Fitting an antibody to a mixed surface on GroES

A surface that mixes hydrophobic side chains, charges and exposed backbone poses an awkward problem: a binder has to cover the greasy parts without leaving the polar ones stripped of water and short of partners. This site on the co-chaperonin GroES, from the Parcubacteria group, presents that mixture across several strands and loops. Our binder is an antibody Fv. All structures here are computed, and every verdict on binding comes from a predicted interface, not a measurement.

Target: MNLKPLNDNVLIKPQAREEATKSGIVLPSSTQNEGPQKGQVLAVGEGRLLENGSRAPLAVSVGDQVMYKKSYSAEELELDEGKCVLVGESDILGIIK

Starting design: VH: EVQLQESGPGLVKPSETLSLTCTVSGDSSGIYRYNWIRQPPGRALEWMGYILGDVITRYSLSLRSRITISRDTSKNQYSLRLSSVTAADTAMYYCALARKDDAFPVYWGQGTTVTVSS VL: DIVLTQSPSSLSASVGDRVTITCRASESAYRYGYYVLHWFQQKPGKAPKLLIYLADNLASGVPSRFSGSGSGTDFTLTISSLQPEDFATYYCQQKRDTRITFGQGTKLEIK

Here is the predicted structure of the unmutated complex.
Amino acid sequence: MNLKPLNDNVLIKPQAREEATKSGIVLPSSTQNEGPQKGQVLAVGEGRLLENGSRAPLAVSVGDQVMYKKSYSAEELELDEGKCVLVGESDILGIIK
Amino acid sequence: EVQLQESGPGLVKPSETLSLTCTVSGDSSGIYRYNWIRQPPGRALEWMGYILGDVITRYSLSLRSRITISRDTSKNQYSLRLSSVTAADTAMYYCALARKDDAFPVYWGQGTTVTVSS
Amino acid sequence: DIVLTQSPSSLSASVGDRVTITCRASESAYRYGYYVLHWFQQKPGKAPKLLIYLADNLASGVPSRFSGSGSGTDFTLTISSLQPEDFATYYCQQKRDTRITFGQGTKLEIK
Repeated sequence: MNLKPLNDNVLIKPQAREEATKSGIVLPSSTQNEGPQKGQVLAVGEGRLLENGSRAPLAVSVGDQVMYKKSYSAEELELDEGKCVLVGESDILGIIK
Repeated sequence: EVQLQESGPGLVKPSETLSLTCTVSGDSSGIYRYNWIRQPPGRALEWMGYILGDVITRYSLSLRSRITISRDTSKNQYSLRLSSVTAADTAMYYCALARKDDAFPVYWGQGTTVTVSS
Repeated sequence: DIVLTQSPSSLSASVGDRVTITCRASESAYRYGYYVLHWFQQKPGKAPKLLIYLADNLASGVPSRFSGSGSGTDFTLTISSLQPEDFATYYCQQKRDTRITFGQGTKLEIK
């Protein structure tokens, strides 16, 4: 996997329901709901560029389990790891410990 | 303020490759969808494709086999290549930028006319 | 892809008239809490200009006589009191998923 997110973007592998994915049922149709989703961080950007030229570090790291929301502008990708989503840090609600 | 300018040949022969460049000025470190949109004379707007950042490309189904969009971040430019053109590819070509978090282009070039003719 | 069909294809109106243009989508334009349907104005020889985004939000700098409404598959652009500068072609545009489509356009002419 070679995608490097820019700025404060984060690449997330959505957590699929194990039995739903085996049955092939309708993961895309379930995404019509706007509720929070779980996923694992696969890659992180270098951080949002600040006015002074430095970067605000991201609060998430590769490997974290996160709760996040998709926006209407979210970019969904098919990568070697399967379906992934690219979101901004502001769409990540929290890290699951 | 972001400004866009299309450049490239106005005349292309059938079966050849149409190649255009869009120069982006005033762009900051933001992430954009860099679109190409065309409009045949007297006809509706047709979205051709975009590149998000410099990695993710999406193309219209009708053009998918003939189109390539790429970006040169060092020059703040992105390009369109459309292979095997015919008279049906005669149109006004626009470059247009949408912010990553938007679903609509906000900044548009003035457009450049490309005629496909022998 | 989602097909957008505008109605009417053209119309004539006078300054001061209320004008209504519709856009019908072949599938719902809903995604994650929003109808991802936008309206653009295009004058001859010029690039399109955004008027309305996400069905009913007025874009910055656009006069309040423009408004949008609708849900599901049916959307409307309204100009409450037509001004001379409003004679143009209007397009709806959707991006529910990754690919963008435009309606065929509605040409608004002075009567």

Numbering is sequential along each chain. Binder residues carry VH or VL, and all others belong to the target. At the start, VL loops gather around target Tyr72, while VH Arg33 and VH Arg58 form salt bridges with Glu75.

Q: Does the mutant with VH I31F and VL Y34W retain, exceed or fall short of the starting design's binding?

A: It is predicted to exceed it, and becomes the current lead. In CDR-H1, VH Ile31 rests against target Leu6 and Asn7, whereas phenylalanine reaches Leu6, Asn9 and Leu86. In CDR-L1, VL Trp34 keeps the tyrosine's contact with Tyr72, and nearby VL Tyr32 picks up Gln32. A ring spanning two leucines is a plausible benefit, but neither swap can claim the credit alone.

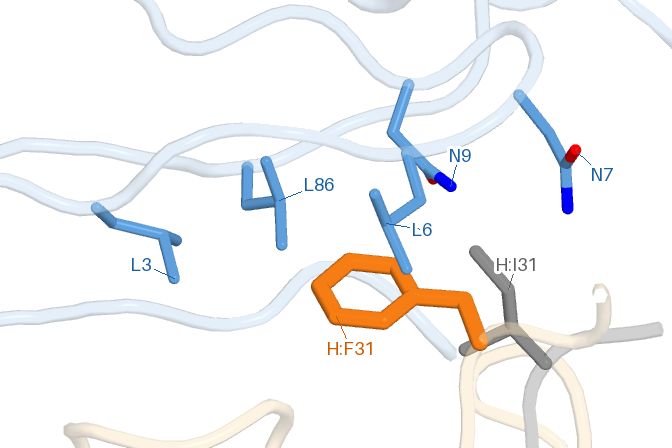
VH I31F near target Leu6, Asn7, Asn9 and Leu86, with the old side chain gray, the new one orange and the target's residues blue. Throughout, dashed lines are the polar contacts of just the one model drawn; a bond that most other predictions lack is treated as absent in the text.

Q: Would trading the current lead for the VH K100H mutant improve our binder?

A: No, the prediction is a large setback. VH Lys100, in CDR-H3, hydrogen bonds to the backbone of target Ser73 and Leu86 and lies against Leu86. The mutant cannot be placed reliably on the target. Histidine, shorter and mostly neutral, probably cannot reproduce lysine's reach to that backbone.

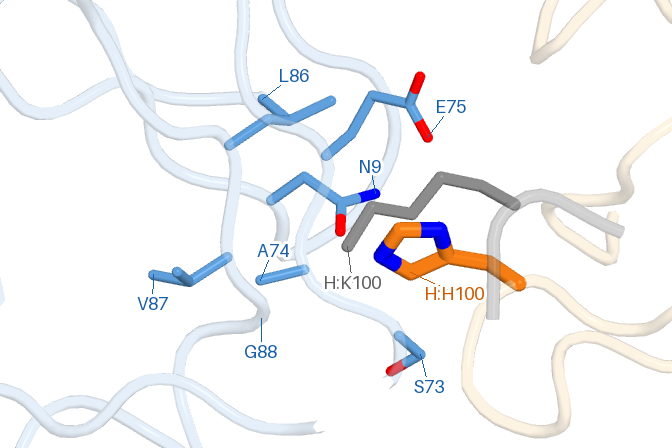
VH K100H beside target Ser73, Glu75 and Leu86.

Q: Which way does affinity move with VH V55M and VH K100V?

A: Sharply downward, in the prediction. VH Val55, in CDR-H2, only grazes target Leu3, while VH Lys100 makes backbone hydrogen bonds that a valine side chain cannot. Losing the lysine is the likelier cause, though with paired swaps and no dependable structure, the methionine cannot be cleared.

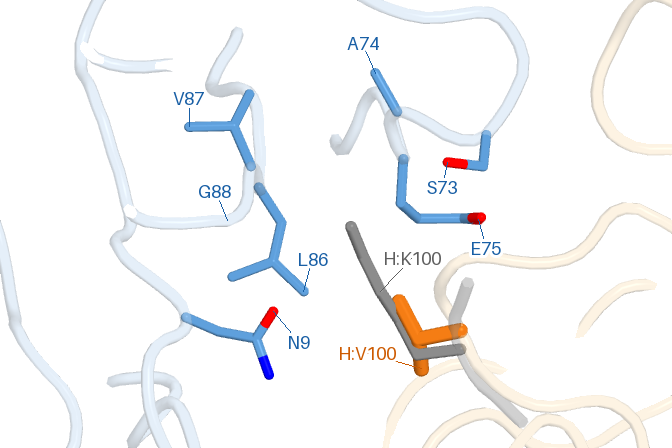
VH K100V with target Asn9, Ser73 and Leu86.

Q: Would a colleague be right to expect poorer binding from VL Y30M, or does it match or beat the current lead?

A: Predicted binding is comparable, so the lead stays. VL Tyr30, in CDR-L1, makes a backbone hydrogen bond to target Gln32, and both touches and hydrogen bonds to Glu34. Methionine holds no lasting contact. The contacts do not explain why that loss costs so little.

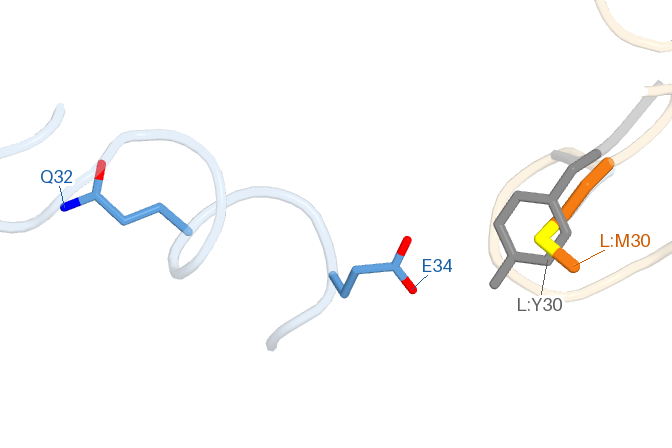
VL Y30M near target Gln32 and Glu34.

Q: How would binding shift if the binder took on VL L54F?

A: It is predicted to weaken greatly. VL Leu54, in CDR-L2, is among the side chains surrounding target Tyr72. With phenylalanine, no convincing bound arrangement emerges. Aromatic rings often pair well, but this one may be too bulky for the space beside the tyrosine.

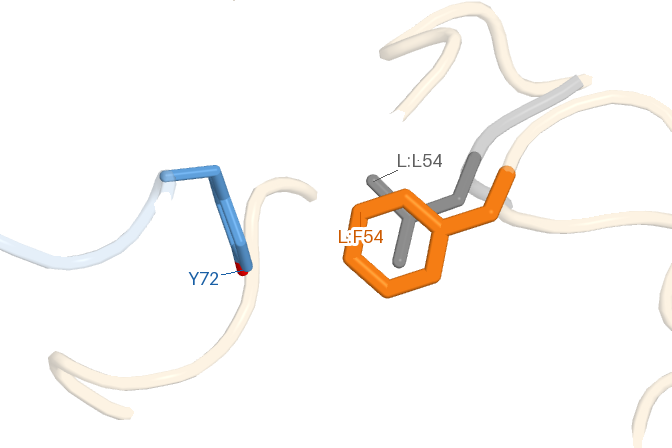
VL L54F next to target Tyr72.

Q: Relative to the current lead, should VH D101H raise or lower binding?

A: Lower it, the prediction says. VH Asp101, in CDR-H3, only brushes target Tyr72 and Ser73, and the mutant's placement is uncertain. Such light contacts do not account for the drop, although the added bulk or lost charge could disturb the loop.

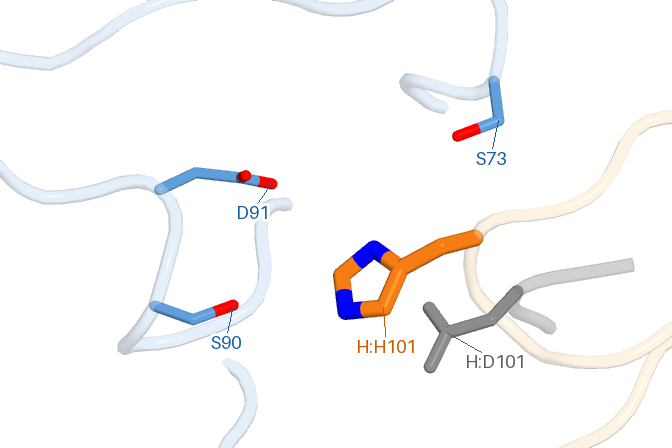
VH D101H with target Ser73, Ser90 and Asp91.

Q: Does the mutant with VH K100Q and VL Y30K match, exceed or fall short of the current lead?

A: Its predicted binding falls short. The swaps replace the lysine that grips the backbone of target Ser73 and Leu86 and the tyrosine that meets Glu34, leaving no trustworthy picture of the complex. Glutamine can donate hydrogen bonds but lacks lysine's charge and length. That fits the earlier losses at VH position 100, though the VL swap may contribute.

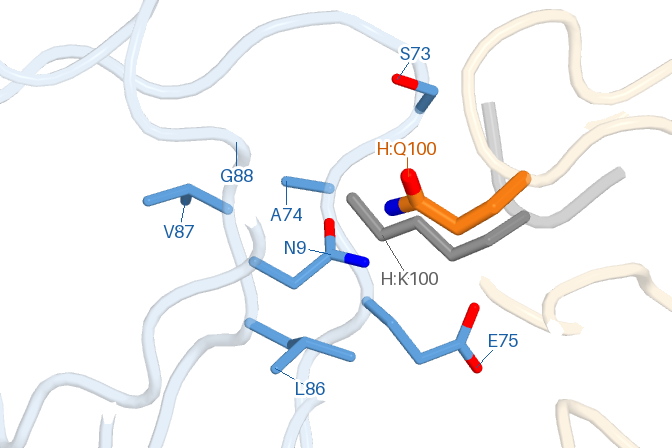
VH K100Q near target Ser73, Glu75 and Leu86.

Q: Would the VH L52W mutant be an improvement on the current lead?

A: No, it is a predicted setback. VH Leu52, in CDR-H2, sits against target Glu75. The tryptophan mutant has no well-defined binding mode, so we can only infer that its large double ring fits poorly in these surroundings.

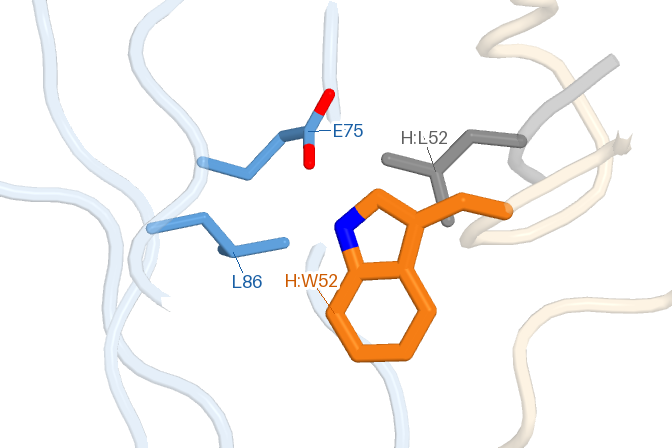
VH L52W beside target Glu75 and Leu86.

Q: In which direction does affinity move with VH R33F?

A: Upward, as computed, and this mutant becomes the lead. In CDR-H1, VH Arg33 gives up its salt bridge to target Glu75, and phenylalanine lies against that residue instead. VH Arg58 also loses its bridge and VH Leu52 its packing there, but VL Lys95 in CDR-L3 gains a salt bridge to Glu75. The ring may cover the glutamate's carbon stem while VL satisfies its charge.

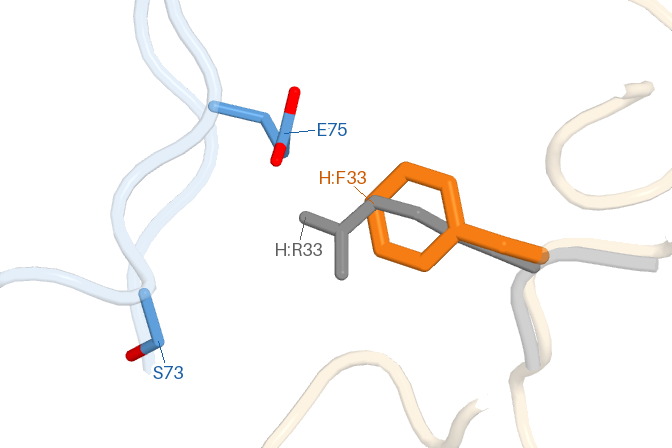
VH R33F with target Ser73 and Glu75.

Q: Would a colleague be right that VH D101E binds more poorly, or does it equal or surpass the current lead?

A: Modelled binding is comparable, and the swap is not kept. In this lead, VH Asp101 sits near the like charge of target Asp8. Glutamate makes a backbone hydrogen bond to Tyr72 but carries the same negative charge, which may be why little changes.

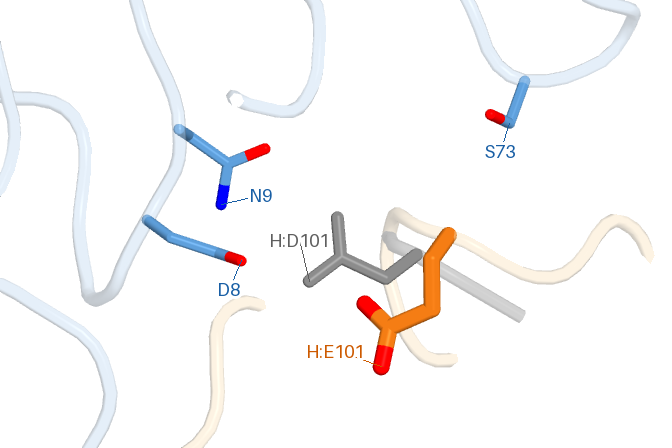
VH D101E near target Asp8, Asn9 and Ser73.

Q: How would binding shift with VH F33R and VL Y32N together?

A: It is expected to weaken severely. The first swap removes the ring from target Glu75. The second replaces VL Tyr32 in CDR-L1, which hydrogen bonds to Lys70 and Glu76 and leans on Lys70 and Ser71. No reliable complex results. Asparagine is probably too short to span those partners, but its effect cannot be separated from that of undoing a favorable swap.

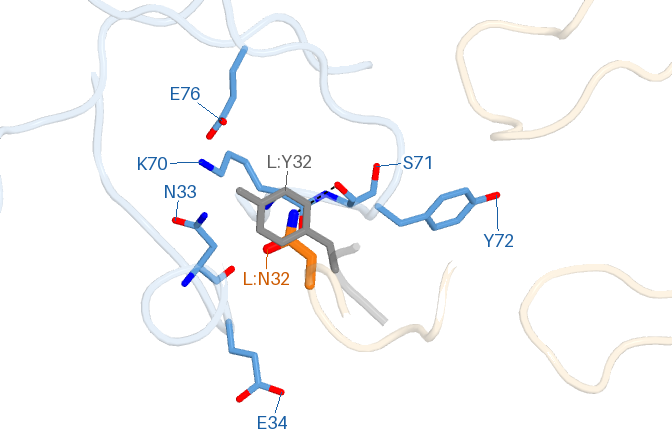
VL Y32N among target Lys70, Ser71, Tyr72 and Glu76.

Q: Would VL D56S be expected to raise or lower binding?

A: Neither: predicted binding is about the same, and the lead is unchanged. At this CDR-L2 position, neither aspartate nor serine keeps in touch with the target, so the charge presumably matters little.

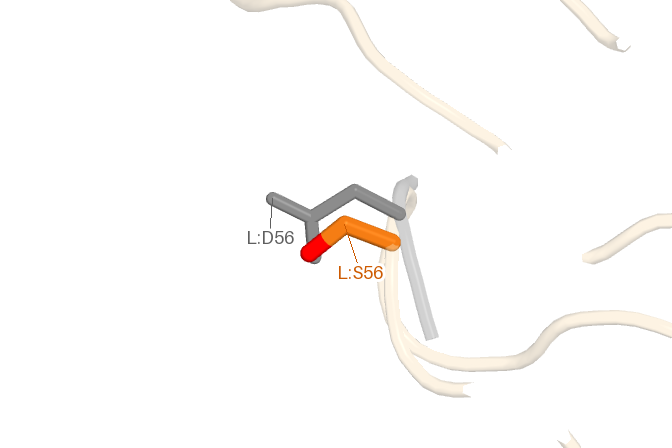
VL D56S, with no target residue close enough to be drawn.

Q: Does the VH L52F mutant retain, exceed or fall short of the current lead's binding?

A: It exceeds it by a wide predicted margin and takes over as lead. VH Leu52 by now only skims target Glu75 and Leu86, whereas phenylalanine settles against Leu86. VH Ile56 also gains contact with Leu77, and VH Lys100 with Asn9. A single ring may fill a gap that leucine leaves and tryptophan overfills. Tryptophan was tried with VH Arg33 still present, however, so size may not be the whole story.

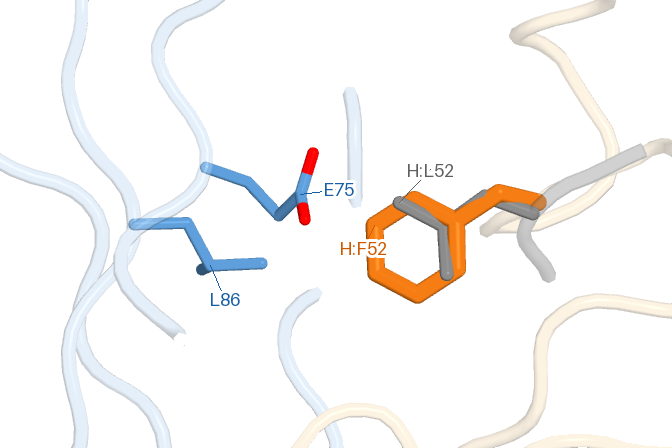
VH L52F beside target Glu75 and Leu86.

Q: Would adopting VH A103T and VL K95R improve our binder?

A: Yes, it is a predicted improvement, and both swaps carry forward. In CDR-H3, VH Ala103 has no stable contact in the lead, while threonine reaches target Tyr72. VL Arg95 preserves the salt bridge to Glu75. VH Ile56 gains Leu3, VH Lys100 trades its Asn9 contacts for packing against Glu75, and VH Asp101 loses a backbone hydrogen bond to Tyr72. Fuller coverage of Tyr72 or arginine's broader charged group could each help.

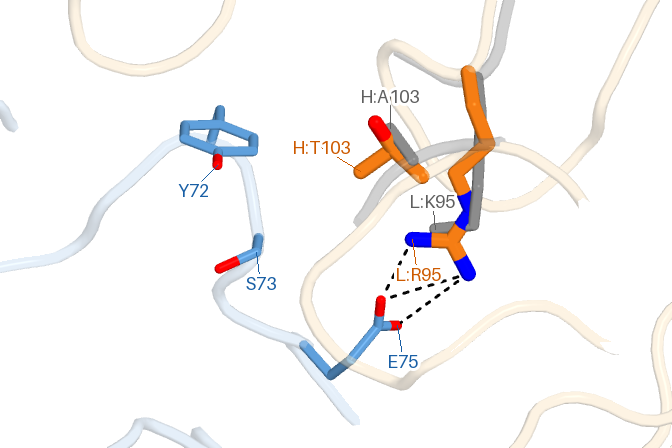
VL K95R and VH A103T with target Tyr72, Ser73 and Glu75.

Q: Which way does affinity move with VH F31S?

A: Steeply downward, by prediction. VH Phe31 covers target Pro5, Leu6, Asn9 and Leu86, while serine keeps only Leu6. This lone swap shows that the ring matters in the modelled interface, probably because a small polar side chain leaves that largely hydrophobic patch uncovered.

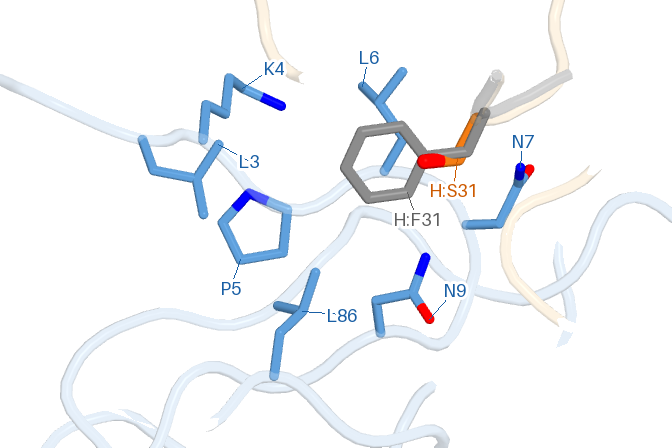
VH F31S near target Pro5, Leu6, Asn9 and Leu86.

The best design overall carries VH I31F, R33F, L52F and A103T with VL Y34W and K95R. It is predicted to bind far better than the start, and its interface is modelled with confidence.

Final design: VH: EVQLQESGPGLVKPSETLSLTCTVSGDSSGFYFYNWIRQPPGRALEWMGYIFGDVITRYSLSLRSRITISRDTSKNQYSLRLSSVTAADTAMYYCALARKDDTFPVYWGQGTTVTVSS VL: DIVLTQSPSSLSASVGDRVTITCRASESAYRYGWYVLHWFQQKPGKAPKLLIYLADNLASGVPSRFSGSGSGTDFTLTISSLQPEDFATYYCQQRRDTRITFGQGTKLEIK

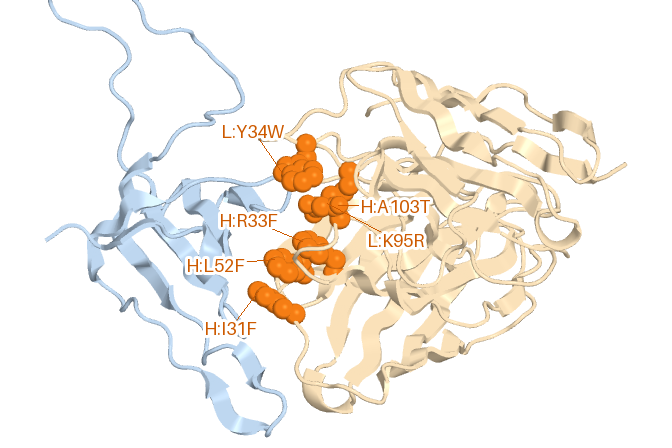
The whole final complex, with the target pale blue, the binder pale orange and side chains that differ from the start as orange spheres.

What does this target want from a binder? The predictions favor phenylalanines at VH 31 and VH 52, covering the patch around target Leu6 and Leu86, with hydrophobic VH Ile56 against Leu3, Leu77 and Leu79. At Glu75, they favor a ring at VH 33 and a positive side chain at VL 95. They also favor keeping the long VH Lys100, which reaches the backbone of Ser73. Target Tyr72 is surrounded by VL Arg31, VL Trp34, VL Leu54 and VH Thr103, while VL Tyr32 hydrogen bonds to Lys70 and Glu76.

The predictions argue against serine at VH 31, histidine at VH 101 and replacing VH Lys100. They also discourage adding rings indiscriminately, since phenylalanine at VL 54 and tryptophan at VH 52 both lose ground where tried. Aromatic bulk seems to pay only where there is room for it and nearby polar groups keep their partners.